The starting design is a 121-residue nanobody modelled against an RNA-binding protein from Bacteroidota, or possibly one domain of it. It lays all three CDR loops across a largely helical surface. All structures and binding outcomes here are computed predictions, not measurements.

Target: MKSKIRKFEPQSVSKVLDEIIQSKALNNGITNARINELWFKLMGNNIFNYTEKISLKGKTLFVSLNNAALREELNYGKERIKKMINDQLGKETIGKVVLC

Starting design: QVQLVESGGGLVQAGGSLRLSCAASGFTLRYSIVHWYRQAPGKEREWVAAISPSGALTHYADSVKGRFTISRDNAKNTVYLQMNSLKPEDTAVYYCNVINLFESDPDYDYWGQGTQVTVSA

Folding the sequences together gives this model.
């Protein structure tokens, strides 16, 4: 018997290109697209059909959910969600998660 | 010791039913989103169903909607997949995947070893 435990992994990329992109693209479209991808991995490919939009403003990640029950179910996990995404980005990009 | 164990697979004729179980030990499922995936030989792993921590929200792939039902019993720390009207195309190894939102646990992404389901024509 074996059990698989894993954390979210960053994409495999050229380290030089990554450094250039991250330094020039902070808080822009590339960062937002990366976070959107990570949200899907955490929540299972947006299969609940309840995520309307995701936006990062400053260090606050806003996730708009169109289902109040899901908001409540996830609300106690906001710090874990923050940690999961930051771990995959390799730095503390997100300081706070707001489910709205 | 953290474990996630699927069971309930087997050989069944088309049109039959099976109930899969995914039981956790060493951590609680009550704060987890749980998914079922399946993988047929030579194919990529395919998402099948999902259930929210409370069990109030469920979602299914189009290929299984109306035939499969995901449910959970948090008191037994177990998630179930009831599979009805089985078809040969449902033949695969079925895996449960747990995304654990409980802040105190050291890890948040767990996979079981899988259970084989074989549907004969």
């Amino acid at each position: 018997m074996k059990s698989k435990i894993r954390k979210f992994e960053p994409q495999s990329v050229s380290k030089v290109l990554d450094e250039i992109i991250q330094s020039k693209a902070l808080n822009n479209g590339i960062t937002n697209a990366r976070i959107n991808e990570l949200w899907f991995k955490l929540m299972g490919n947006n299969i609940f059909n309840y995520t309307e939009k995701i936006s990062l403003k400053g260090k606050t990640l806003f996730v708009s959910l169109n289902n109040a029950a899901l908001r409540e179910e996830l609300n106690y996990g906001k710090e874990r969600i923050k940690k999961m995404i930051n771990d995959q980005l390799g730095k503390e990009t997100i300081g706070k998660v707001v489910l709205c | 010791q953290v474990q996630l164990v699927e069971s309930g697979g087997g050989l069944v004729q088309a049109g039959g039913s099976l109930r899969l179980s995914c039981a956790a030990s060493g951590f609680t499922l009550r704060y987890s989103i749980v998914h079922w995936y399946r993988q047929a030989p030579g194919k990529e792993r395919e998402w099948v169903a999902a259930i929210s921590p409370s069990g109030a929200l469920t979602h299914y792939a189009d290929s299984v909607k109306g035939r499969f039902t995901i449910s959970r019993d948090n008191a037994k720390n177990t998630v179930y997949l009831q599979m009805n009207s089985l078809k040969p195309e449902d033949t695969a190894v079925y895996y449960c995947n747990v995304i654990n939102l409980f802040e105190s646990d050291p890890d948040y992404d767990y996979w079981g070893q899988g259970t084989q389901v074989t549907v004969s024509a």

Residues are numbered sequentially along each chain, not by an antibody scheme. In CDR1, Y31 rests against target Y76 and H35 against target G44. In CDR2, S52 and S54 hydrogen-bond to target E73, while L57 covers target F48, Y50 and L70. CDR3 offers backbone hydrogen bonds to target R80, with Y108 lying against target R80 and M84. All mutations are in the binder, and each design is compared with its parent, the best design up to that point.

When introduced into the starting design, A50E is predicted to impair binding. A50, in CDR2, has no steady contact with the target, and the glutamate variant cannot be placed with confidence. A longer, charged side chain may be hard to accommodate in this parent, although the contacts do not establish a cause. The mutation is dropped.

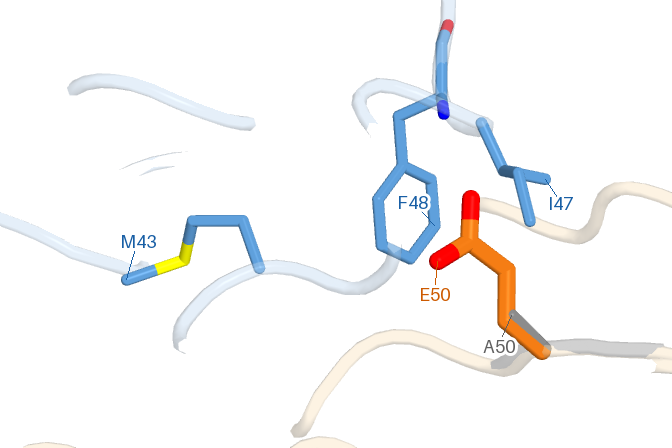
A50E laid onto the parent's pose near target M43, I47 and F48, with the old side chain gray, the new one orange and target residues blue. Only one of the repeated predictions is pictured each time, with dashes for its possible hydrogen bonds; the text counts only contacts that most of the models share.

Against the same parent, I33F+H35R+N100S is predicted to bind tighter. In CDR1, I33 only grazes target M43 and L74, whereas F33 settles against target I47, L70 and L74. R35 trades the histidine's contact with target G44 for hydrogen bonds to the backbone of target L42 and M43. Position 100, in CDR3, stays marginal. An aromatic ring filling a hydrophobic patch and a long donor reaching backbone carbonyls are both plausible contributors, but neither is isolated. This design becomes the parent.

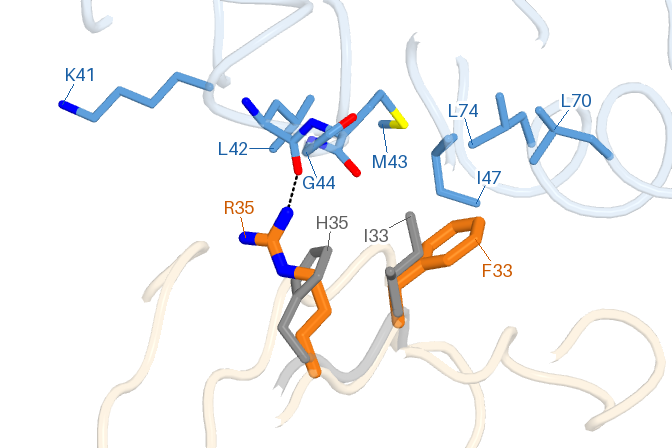
I33F and H35R with target L42, M43, G44, I47, L70 and L74.

The CDR3 variant I99T+L101N+F102H gives a large loss of predicted affinity. In the parent, I99 brushes target L42 and M84, L101 sits against target L74 and G77, and F102 contacts target Y76 while its backbone bonds to target R80. The variant has no reliable binding mode. All three replacements are more polar, which may deprive the loop of hydrophobic anchoring. The parent is retained.

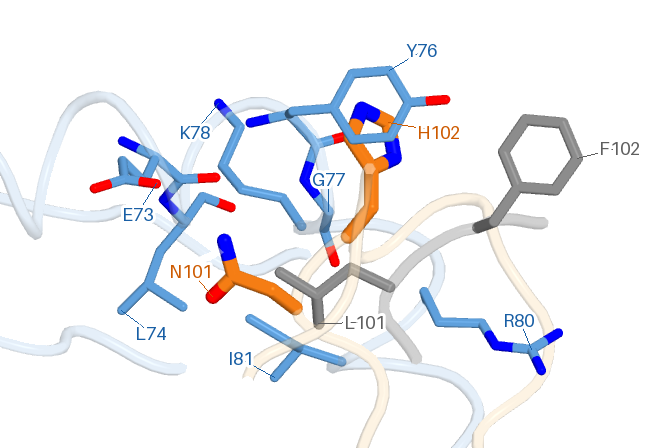
L101N and F102H laid onto the parent's pose near target L74, Y76, G77 and R80.

For R35I+E103D+Y108I, the computed verdict is strongly unfavorable. Isoleucine cannot make the side-chain hydrogen bonds of R35 to the backbone of target L42 and M43, and it lacks the flat ring that Y108 lays on target R80 and M84. E103D shortens a residue whose backbone bonds to target R80. The complex is too uncertain to show which change matters most, and none is kept.

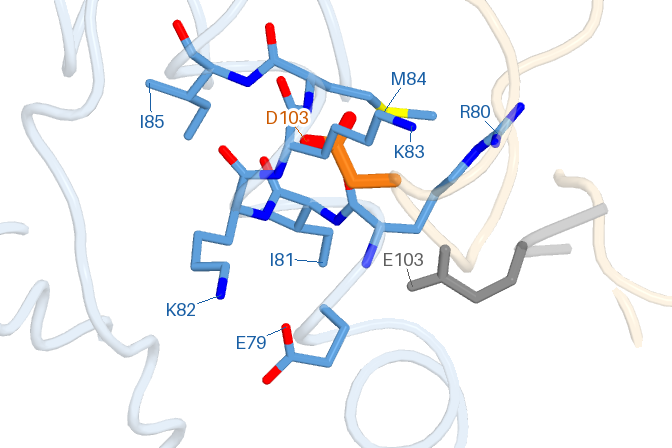
E103D laid onto the parent's pose near target E79, R80 and M84.

Following A50E, now made in the parent carrying F33 and R35, the nanobody is expected to bind much more weakly. A50 here lies just within reach of target N46, but the glutamate variant again finds no dependable placement. Being near a polar partner appears insufficient in this setting, so alanine stays.

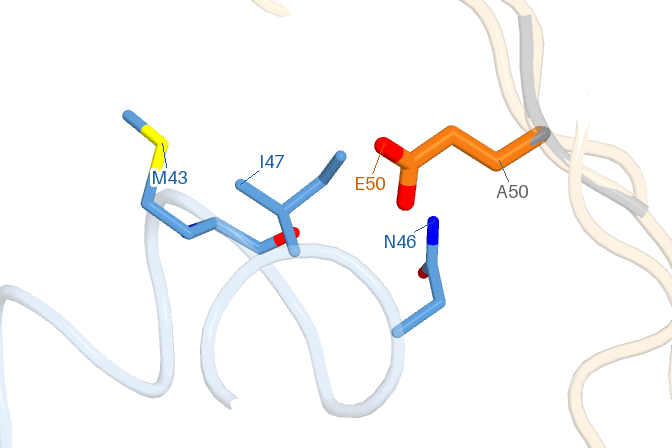
A50E laid onto the parent's pose near target M43, N46 and I47.

Introducing Y31N+S52G+D107N severely impairs predicted binding. The mutations remove the ring resting on target Y76 and the serine hydroxyl bonded to target E73, and they neutralize a CDR3 residue whose backbone engages target R80. The variant's position on the target is unresolved. Losing a donor to E73 while making CDR2 more flexible is one possible cause, and the design is set aside.

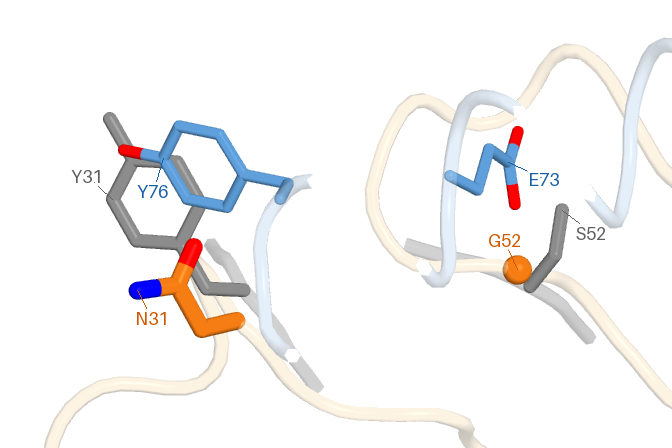
S52G and Y31N with target E73 and Y76.

Compared with the parent, S54I+A56S is modelled as the weaker binder. S54 holds target E73 through both backbone and side chain, while A56 only skims that residue. No trustworthy complex emerges for the variant. Isoleucine puts a branched hydrocarbon where a hydroxyl met a carboxylate, which is a likely penalty, though A56S is not tested separately. Neither is carried forward.

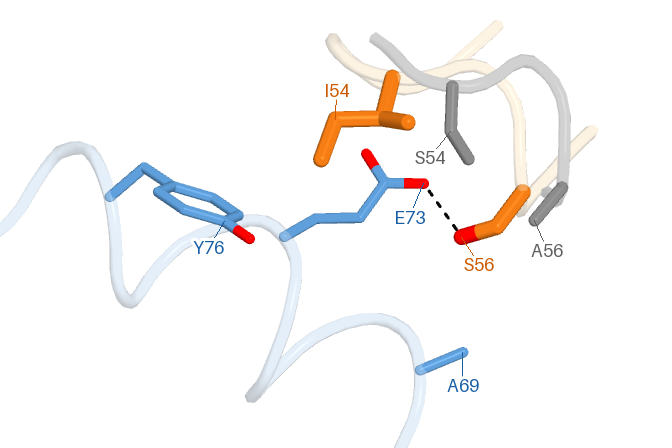
S54I and A56S with target A69, E73 and Y76.

The variant I99M+F102S gives a large gain in predicted affinity. I99 makes only glancing contact with target L42 and M84, whereas the longer, more flexible M99 nestles against target M43 and M84. S102 gives up the phenylalanine's contact with target Y76 but keeps the backbone bond to target R80. The interface also shifts: F33 leaves target I47, both F33 and R35 meet target N46, W47 in the framework moves from target N46 to N45, and E103 loses its backbone bond to target R80. Better hydrophobic filling by methionine may contribute, but the gain belongs to the pair. This design becomes the parent.

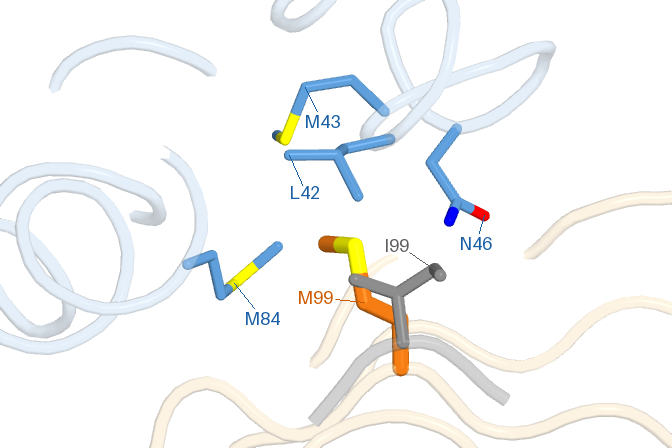
I99M with target L42, M43, N46 and M84.

Looking at S52R, the predicted verdict is strongly unfavorable. Serine hydrogen-bonds to target E73. Arginine forms a salt bridge with that residue, bonds to target N67 and lies against target L70. These attractive contacts do not explain the loss. Elsewhere, Y31 leaves target Y76, and F33 and R35 leave target N46 for other partners, so the bulky side chain may disturb how the loops sit. Serine is kept.

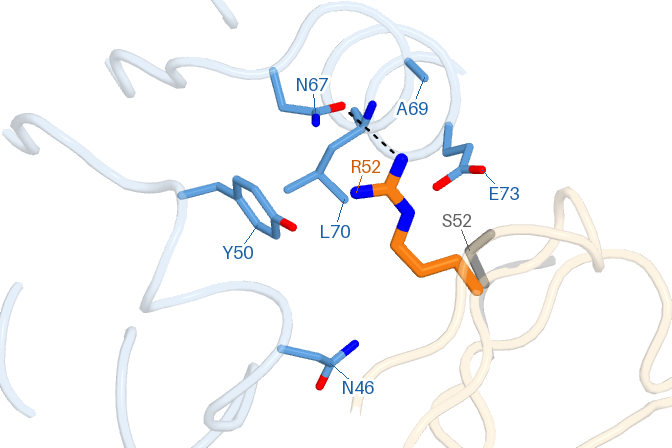
S52R with target N67, L70 and E73.

Following A50E in the parent carrying M99 and S102, the nanobody is predicted to bind more strongly. A50 is only loosely near target N45 and N46, whereas E50 lies against N46 and hydrogen-bonds to it, a good match of carboxylate and amide. F33 returns from target N46 to I47, R35 leaves target N46 and bonds to the backbone of target M43, and W47 returns to target N46. Since this mutation was unfavorable in both earlier parents, the intervening CDR3 changes probably created a geometry that accepts it. This design becomes the parent.

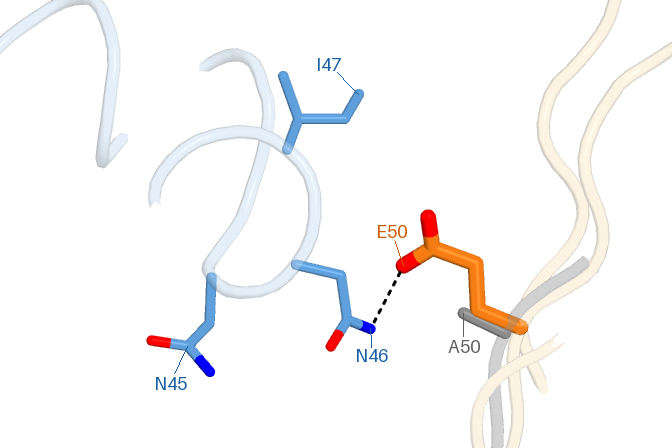
A50E with target N45, N46 and I47.

When introduced into this parent, F33S+P53R greatly impairs modelled binding. F33 covers target I47, L70 and L74, and P53 rests on target E73. Serine would leave that hydrophobic patch unfilled, and arginine replaces a compact, rigid loop residue with a long, flexible one. Either could explain why no convincing complex is obtained, and both are discarded.

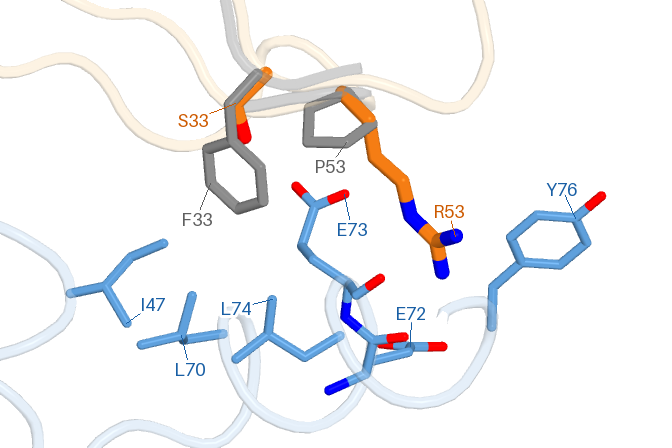
P53R and F33S laid onto the parent's pose near target I47, L70, E73 and L74.

Relative to the parent, L101Y+D105G is expected to bind far more weakly. L101 fits against target L74 and G77, and the backbone of D105 bonds to target R80. The variant cannot be positioned reliably. Tyrosine may be too large for the leucine's site, or glycine may loosen the loop that holds R80. The parent stands.

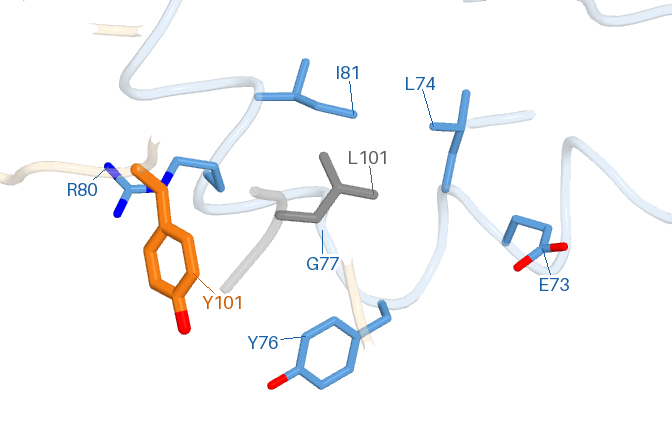
L101Y laid onto the parent's pose near target L74, G77 and R80.

The variant Y31F+L101S+Y108F gives a large predicted loss, with no well-defined complex. The phenylalanines preserve the rings that meet target Y76, R80 and M84, removing only hydroxyls. L101S is more drastic, stripping away the hydrocarbon that contacts target L74 and G77. It is the likeliest cause, consistent with the other designs that replace L101, although each of those also carries further mutations. The variant is dropped.

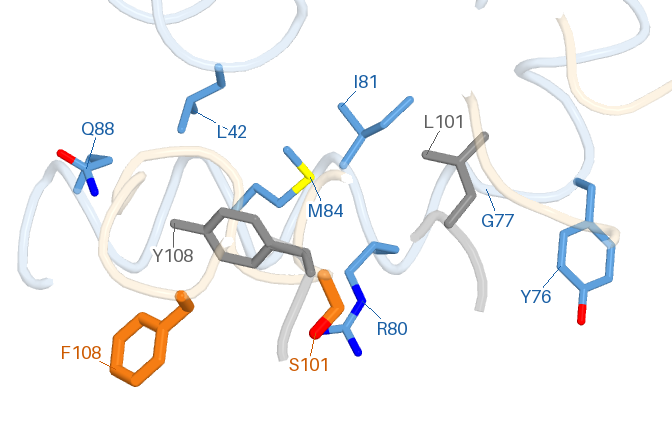
L101S and Y108F laid onto the parent's pose near target Y76, G77, R80 and M84.

For Y31K+P53L+D107Y, the computed verdict is unfavorable. K31 maintains contact with target Y76 and adds a hydrogen bond to it. L53 exchanges the proline's close fit on target E73 for a backbone bond, and Y107 makes a backbone bond to target R80, which D107 scarcely reaches. The contacts do not account for the decline, though losing proline's rigidity could play a part. The parent is unchanged.

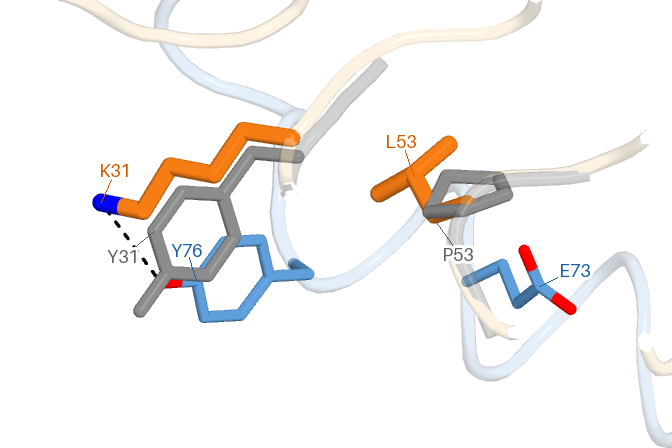
P53L and Y31K with target E73 and Y76.

Following S102N, the nanobody is predicted to bind about as strongly as before. The backbone bond from S102 to target R80 fades to a slight contact with asparagine, suggesting that this bond is not essential by itself. With no clear gain, serine stays.

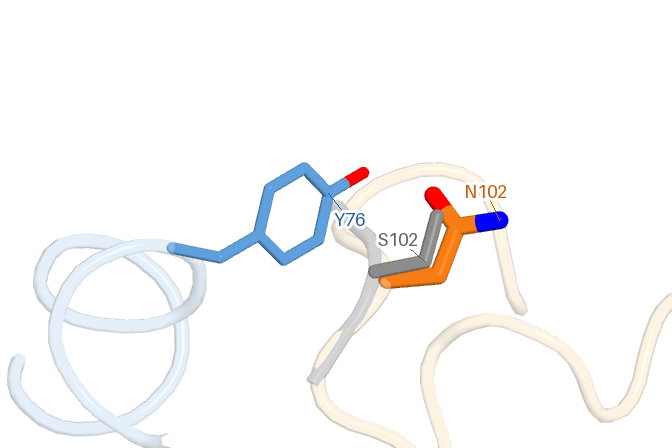
S102N with target Y76.

Introducing S102T impairs predicted binding. Threonine also loses the backbone bond and only grazes target Y76 and R80. Because asparagine tolerates that loss, the wider changes are a likelier explanation: M99 leaves target M84, Y108 leaves target R80, and E103 leaves target E79 while gaining a backbone bond to R80. Branching next to the backbone may reshape CDR3. The mutation is not kept.

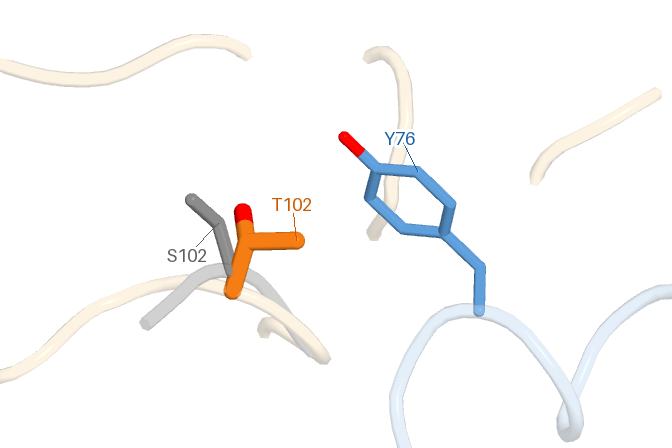
S102T with target Y76.

The Y31K variant and the parent are predicted to bind about equally. Alone, K31 has no steady contact with the target, and P53 slips off target E73. The ring contact with target Y76 therefore seems dispensable, and the decline with Y31K+P53L+D107Y probably involves the other mutations. Tyrosine is retained.

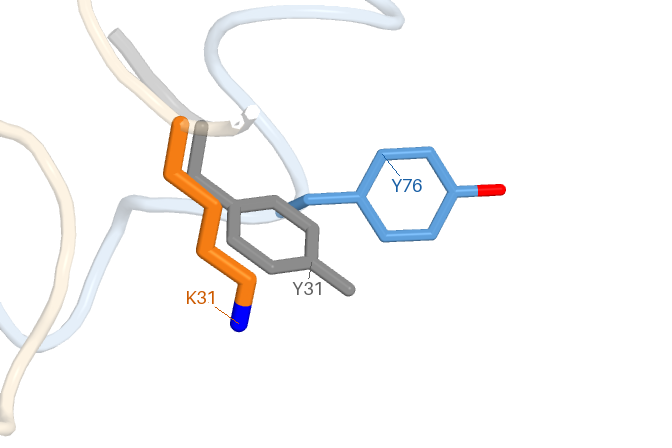
Y31K with target Y76.

The best design overall carries I33F+H35R+A50E+I99M+N100S+F102S. It is predicted to bind far better than the starting design, and its interface is modelled with confidence.

Final design: QVQLVESGGGLVQAGGSLRLSCAASGFTLRYSFVRWYRQAPGKEREWVAEISPSGALTHYADSVKGRFTISRDNAKNTVYLQMNSLKPEDTAVYYCNVMSLSESDPDYDYWGQGTQVTVSA

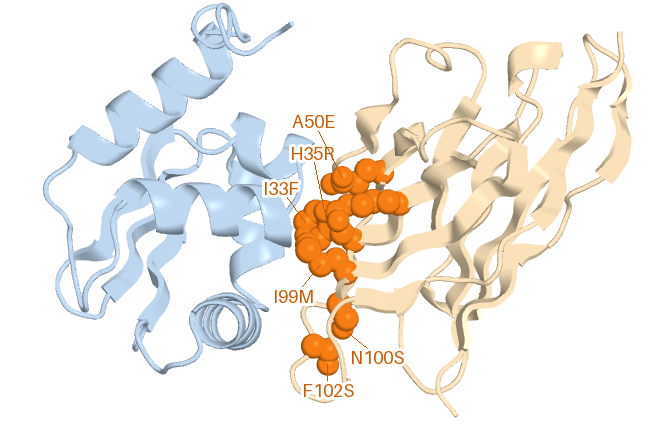
The whole final complex, with the target pale blue, the binder pale orange and side chains that differ from the start as orange spheres.

The predictions favor a hydrophobic center: an aromatic residue at binder position 33 over target I47, L70 and L74, methionine at 99 against target M43 and M84, leucine at 101 against target L74 and G77, and a ring at 108 over target R80 and M84. Around it they favor well-placed polar groups: arginine at 35 reaching the backbone of target M43, small hydroxyls at 52 and 54 flanking P53 at target E73, and a CDR3 backbone that engages target R80. Glutamate at 50 suits target N46, but is favored only once M99 and S102 are present. Position 31 tolerates lysine, and 102 accepts serine or asparagine better than threonine.

The predictions argue against small or polar replacements in the hydrophobic center, bulk at 52 or 54, and removing R35, although most of that evidence comes from combined mutations. They also caution against trusting a new salt bridge or hydrogen bond alone, since its benefit appears to depend on how the rest of the interface sits.